A minibinder for a pyridoxamine 5'-phosphate oxidase family protein

An isoleucine, set between a glycine and a proline, is the most distinctive residue of this site. It belongs to our target, a pyridoxamine 5'-phosphate oxidase family protein from Candidatus Saccharibacteria, and we approach it with a helical minibinder of 67 residues.

The target sequence is: MTSDGPLVKVKSLLKEAKHMCIAVVTDDGSPWVVPVVIRHHRGAKLSWVSSVRTVHSRAIEREPRIAITIFLTQHDEWKEVGFYATAIAKKGIPMPGGYATYTATIERAWYNGQEHKKTEIAIENL

The starting binder is: NEKIEKIIEYSQNVKEYAQGVIKLLKELKAESSSKKRKQLMEYILNGLELIRDKSEDMIELMKELMQ

That isoleucine is the target's Ile93, which forms a hydrophobic stretch with Pro94, Met95 and Pro96. Neighbouring strands offer a polar, largely basic patch of Arg39, His40, Arg42 and Lys45. The binder lays two helices across this surface, and each mutant is made from the current lead and compared with it. All the structures and outcomes we discuss are computed, so every verdict comes from a model and none from an experiment.

1. We begin in the binder's first helix with p.Gly20Gln, where the glycine only grazes the target's Ile93 and Pro94. Predicted affinity is higher, and this mutant becomes the current lead. The glutamine lies along the target from Ile93 to Pro96 and hydrogen bonds to the Pro94 backbone, probably filling space that glycine left empty. Other binder residues adjust: Tyr43 gains contact with that stretch, Tyr17 and Leu24 lose some, and Glu42 forms a salt bridge with the target's Lys90.

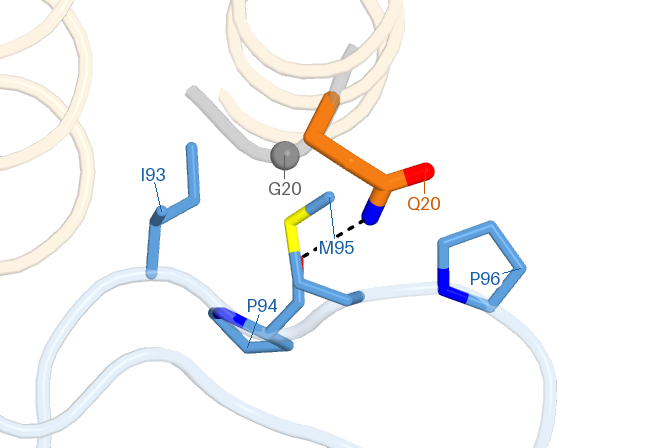
Here is p.Gly20Gln beside Ile93 to Pro96, with the old side chain gray, the new one orange and target residues blue. Only one of the repeated predictions is pictured each time, with dashes for its possible hydrogen bonds; the text goes by what most predictions agree on, which may be fewer bonds.

2. Next come p.Glu16Met and p.Asn46His. The glutamate in helix one brushes the target's Arg39 and Met95, while the asparagine in helix two touches Gly92 and hydrogen bonds to Thr101 and the Ile93 backbone. The pair has lower predicted affinity and is dropped. The methionine reaches the target's Met95 and Pro96, and the histidine keeps the backbone bond while trading Thr101 for Thr103 as a bonding partner. These reasonable-looking contacts do not explain the loss.

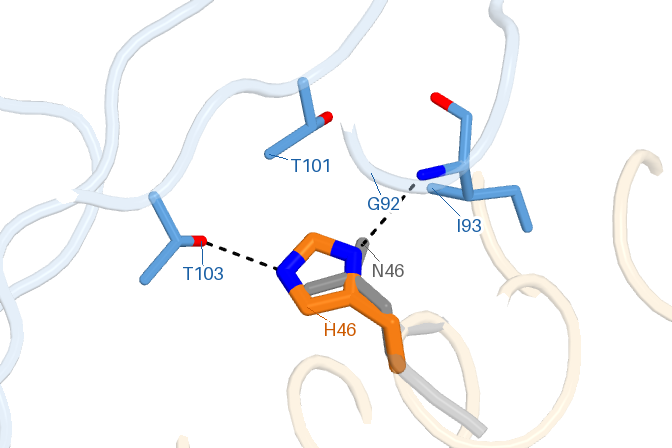
This view shows p.Asn46His with the target's Gly92, Ile93, Thr101 and Thr103.

3. Now we combine p.Asn46Glu with p.Gly47His. The asparagine has the bonds just described, and the glycine beside it skims the target's Ile93. Predicted affinity is far lower, and the model cannot place the binder reliably. Glutamate lacks asparagine's hydrogen bond donor, and histidine may crowd the isoleucine; either could be responsible.

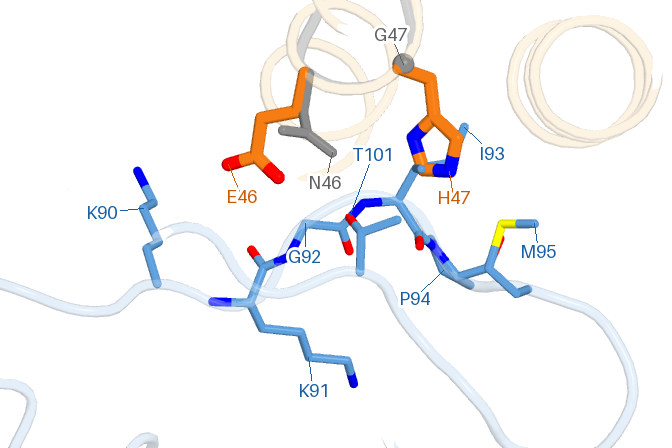
The p.Asn46Glu and p.Gly47His mutant is laid onto the earlier pose, near the target's Lys90 to Met95 and Thr101.

4. With p.Leu24Ala we shorten a side chain in helix one that rests against the target's Ile93. The result is a much lower predicted affinity, with no dependable binding arrangement. Alanine presumably cannot reach the isoleucine, and the leucine may also help hold the binder's helices together.

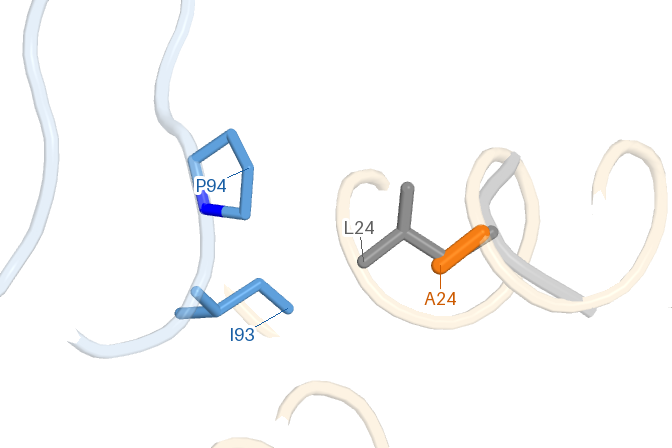
We see p.Leu24Ala superimposed on the earlier pose, with the target's Ile93 and Pro94.

5. This mutant carries p.Gln20Trp and p.Tyr43Thr. The glutamine follows the target's Ile93 to Pro96, and the tyrosine, from helix two, covers Gly92 to Pro94. Predicted affinity comes out far lower, and the binder's position is uncertain. Tryptophan may be too bulky or threonine too short, and we cannot separate the two.

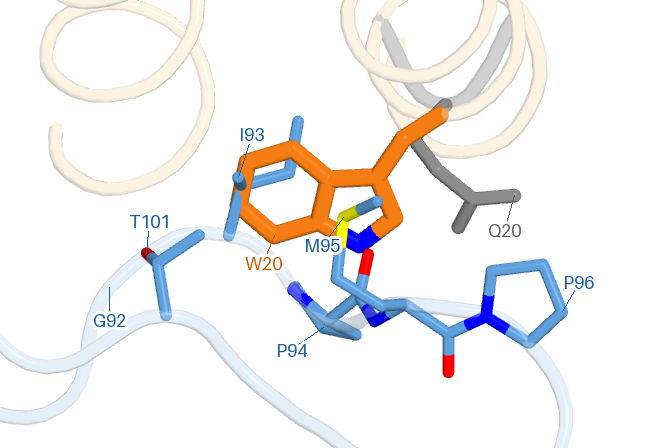
The p.Gln20Trp replacement is overlaid on the earlier pose, beside the target's Gly92 to Pro96 and Thr101.

6. We try p.Gly47Ile alone, at the glycine that lightly touches the target's Ile93. The model gives a far lower predicted affinity and no trustworthy complex. Hydrophobic chemistry would seem to suit this neighbour, so the likely problem is space: the helix may pass too close to admit a large side chain.

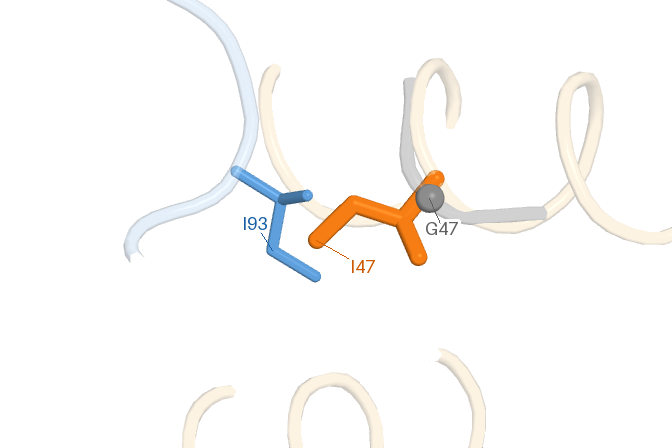
Here p.Gly47Ile is placed on the earlier pose, next to the target's Ile93.

7. In p.Glu42Phe, an aromatic ring takes the place of the helix two glutamate paired with the target's Lys90. Predicted affinity is much lower, without a convincing pose. Phenylalanine cannot make the salt bridge and may fit poorly at this polar edge, though that single contact hardly explains so large an effect.

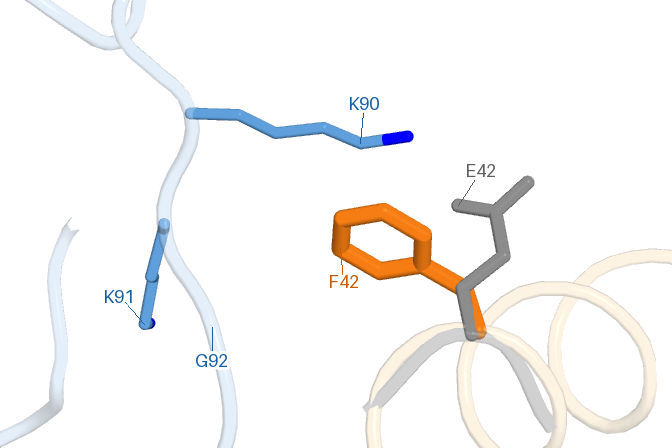
The earlier pose carries p.Glu42Phe, shown with the target's Lys90, Lys91 and Gly92.

8. Further along helix two is p.Lys54Asn. The lysine leans on the target's His40 and hydrogen bonds to the Arg39 backbone. This mutant has higher predicted affinity and takes over as the current lead. Asparagine keeps the His40 contact, and removing a positive charge beside a basic patch plausibly helps. The binder's Lys6 now bonds to the target's Lys15 backbone, Tyr10 meets His40, and Tyr17 regains Ile93. Among the contacts lost is the salt bridge to the target's Lys90, which therefore seems dispensable.

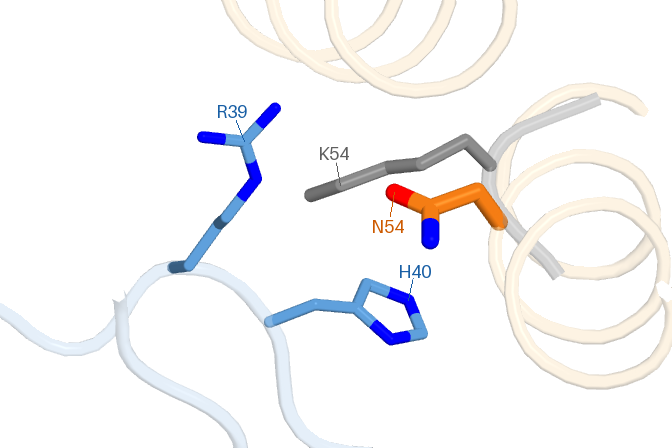
This close-up shows p.Lys54Asn with the target's Arg39 and His40.

9. We pair p.Tyr10Lys with p.Gly47His. The tyrosine in helix one sits against the target's His40, and the glycine is still just within reach of Ile93. Far lower predicted affinity follows, and the model finds no reliable placement. Lysine adds charge near a basic surface, but every enlargement of Gly47 we have seen ends this way, so crowding may be explanation enough.

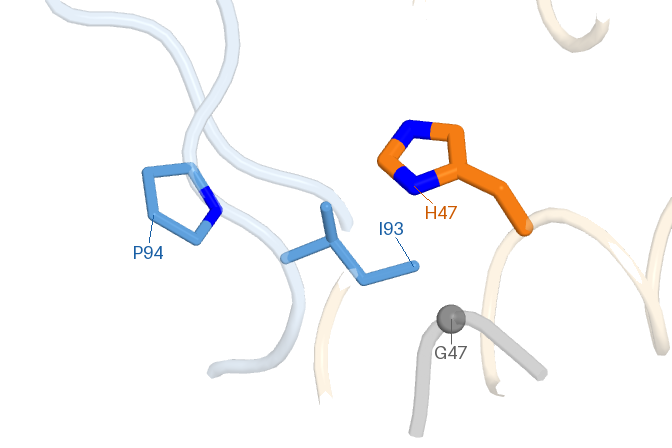
The p.Gly47His replacement appears beside the target's Ile93 and Pro94.

10. The replacement p.Arg52Ile removes a positive charge in helix two that lies near the target's positive Lys45. Predicted affinity is essentially unchanged, and we keep the current lead. The isoleucine finds no lasting partner on the target, and any repulsion from the arginine was probably minor.

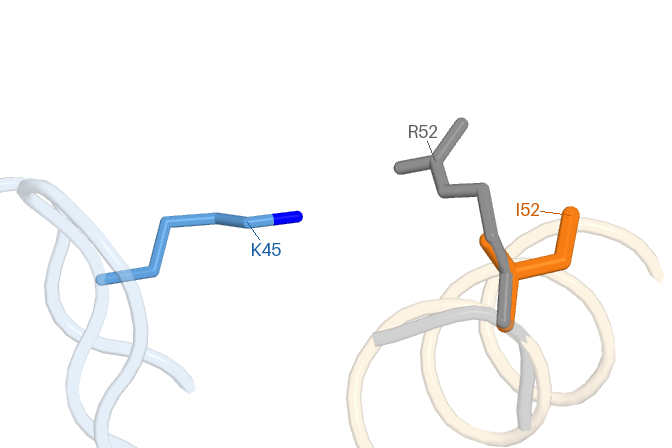
We see p.Arg52Ile with the target's Lys45.

11. Now take p.Tyr43His and p.Asp57Ser. The tyrosine covers the target's Gly92 to Pro94, while the aspartate, late in helix two, hydrogen bonds to His40 and forms a salt bridge with Arg42. Predicted affinity stays about level, so neither is adopted here. Histidine retains only the target's Pro94, and serine only the His40 bond, while the binder's Asn13 gains a bond to the target's Arg39 backbone. Both replacements may be harmless, or their effects may cancel.

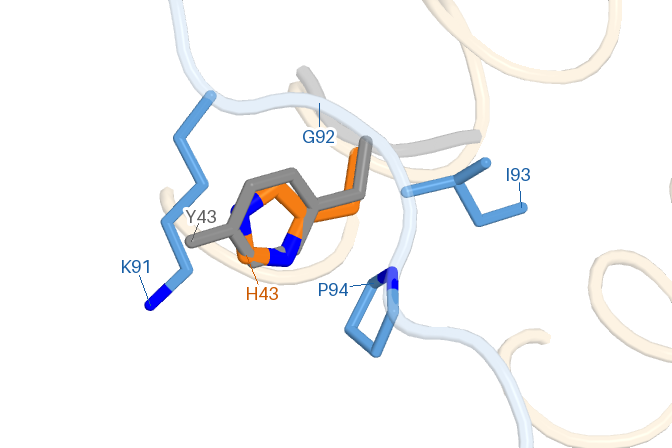
Here is p.Tyr43His with the target's Lys91 to Pro94.

12. With p.Tyr10Phe we remove the hydroxyl from the ring that meets the target's His40. There is no appreciable change in predicted affinity, and the current lead stands. Phenylalanine makes the same contact, suggesting that the hydroxyl contributes little.

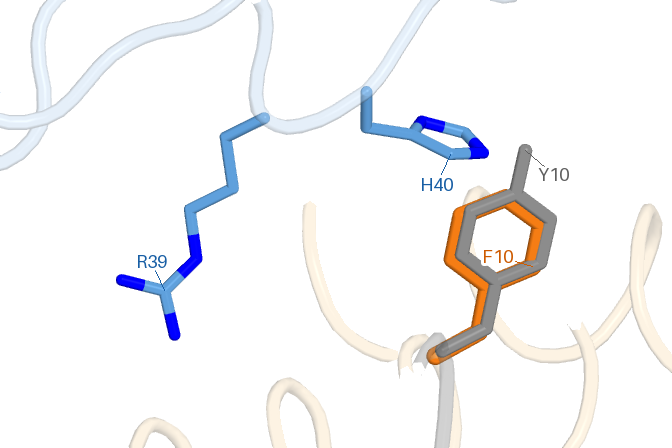
This view places p.Tyr10Phe by the target's Arg39 and His40.

13. In helix two, p.Asp53Trp replaces an aspartate lying against the target's Arg42. Predicted affinity is lower, and we set the mutant aside. The tryptophan contacts the target's Lys45 and Thr103 instead, and the binder's Lys6 loses its backbone bond. A small acid probably suits this basic surface better than a bulky ring.

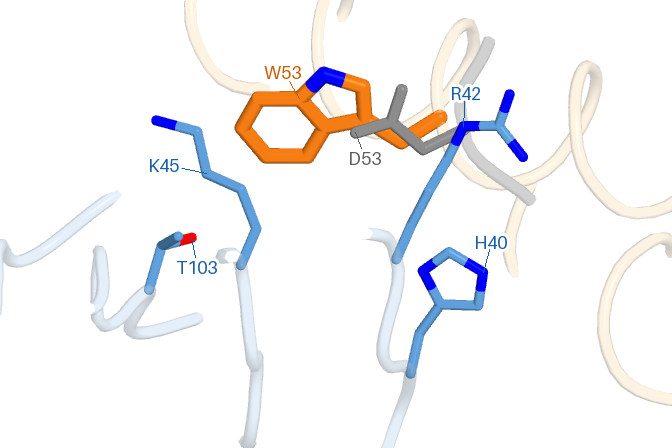
The p.Asp53Trp replacement is shown among the target's His40, Arg42, Lys45 and Thr103.

14. We turn to p.Asn54Tyr, where the asparagine touches the target's His40. The two designs are comparable in predicted affinity, so asparagine stays. Tyrosine keeps that contact and bonds to the target's Arg39 backbone, but the binder's Lys6 and Tyr10 lose their partners. Since both neutral residues do similarly well, charge may matter more than size here.

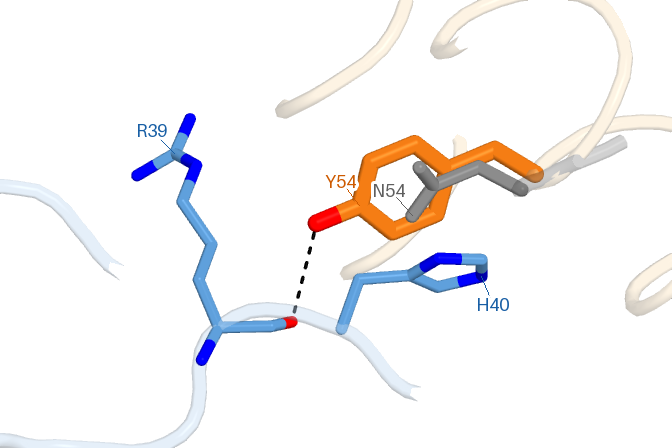
Here p.Asn54Tyr sits beside the target's Arg39 and His40.

15. This mutant joins p.Tyr10Phe to p.Glu60Asp. The tyrosine meets the target's His40, and the glutamate near the end of helix two pairs with Arg42. Predicted affinity hardly moves, and the current lead remains. Both interactions survive, so the salt bridge apparently tolerates a shorter acid.

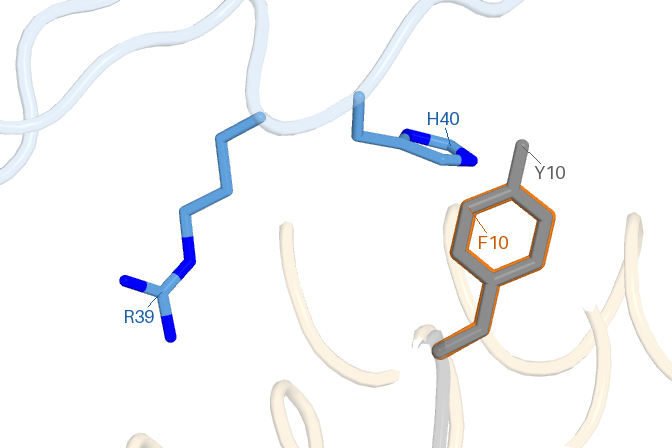
We see p.Tyr10Phe in this mutant, with the target's Arg39 and His40.

16. The replacement p.Gln20Asn shortens the amide side chain that runs along the target's Ile93 to Pro96 and bonds to the Pro94 backbone. It gives lower predicted affinity, and glutamine is retained. Asparagine still touches the target's Ile93 and Met95 but loses both prolines and the hydrogen bond, which points to reach as glutamine's advantage.

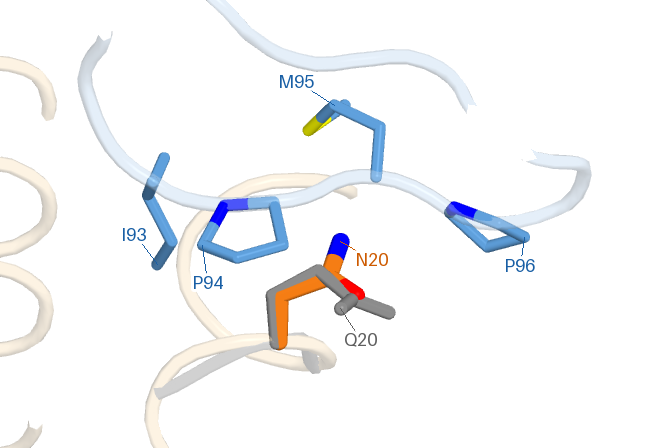
This close-up shows p.Gln20Asn against the target's Ile93 to Pro96.

17. We combine p.Glu56Leu and p.Asp57Ser in helix two. Both acids form salt bridges with the target's Arg42, and the aspartate also bonds to His40. Predicted affinity is higher, making this the current lead. Leucine lies against the target's arginine, serine keeps the histidine bond, and the binder's Glu60 still supplies a salt bridge. Perhaps the clustered acids were redundant and nonpolar contact serves better, but neither replacement is tested alone.

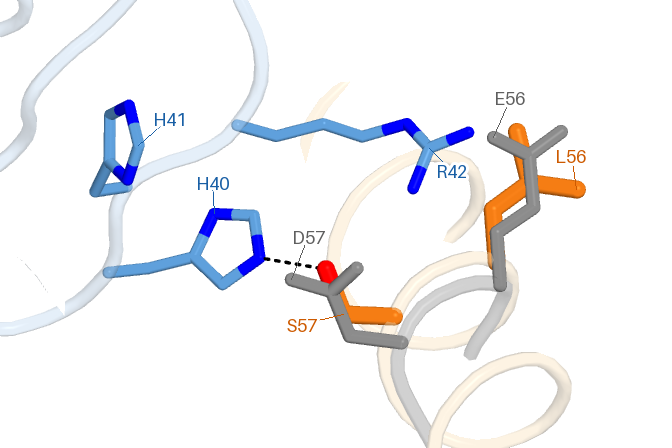
Here are p.Glu56Leu and p.Asp57Ser with the target's His40, His41 and Arg42.

That last mutant is our best design. It carries p.Gly20Gln, p.Lys54Asn, p.Glu56Leu and p.Asp57Ser, with a confidently modelled interface and far higher predicted affinity than the start.

Its sequence is: NEKIEKIIEYSQNVKEYAQQVIKLLKELKAESSSKKRKQLMEYILNGLELIRDNSLSMIELMKELMQ

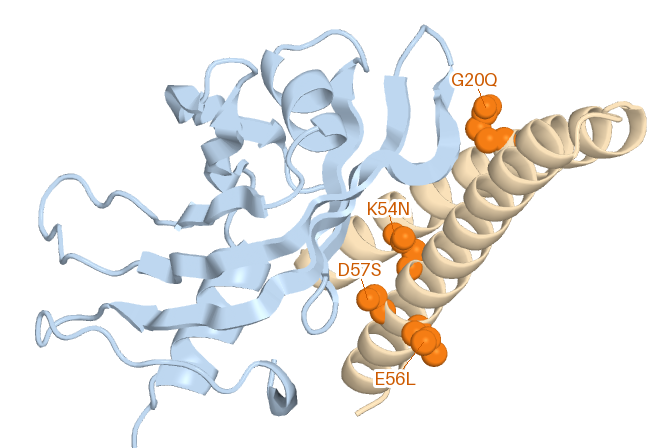
The whole complex shows the target in pale blue and the binder in pale orange, with orange spheres for side chains that differ from the start.

So what does this target want? Around its Ile93, the predictions favor a close fit: the binder's Leu24 for hydrophobic reach, Gly47 for clearance, and Gln20 for a side chain long enough to extend to Pro96. The binder's Tyr17 and Tyr43 add aromatic cover in the final model, and Asn46 bonds to the target's backbone, though none is tested alone.

At the target's His40, the predictions favor a neutral residue at binder position 54, and accommodate either tyrosine or phenylalanine at 10 and a small hydrogen bonding residue at 57. Around the target's Arg42, they favor mixed chemistry, with the binder's Asp53, Leu56 and an acid at 60. They argue against enlarging binder position 47, shortening 20 or 24, placing a bulky ring at 42 or 53, and assuming that more salt bridges make a better design.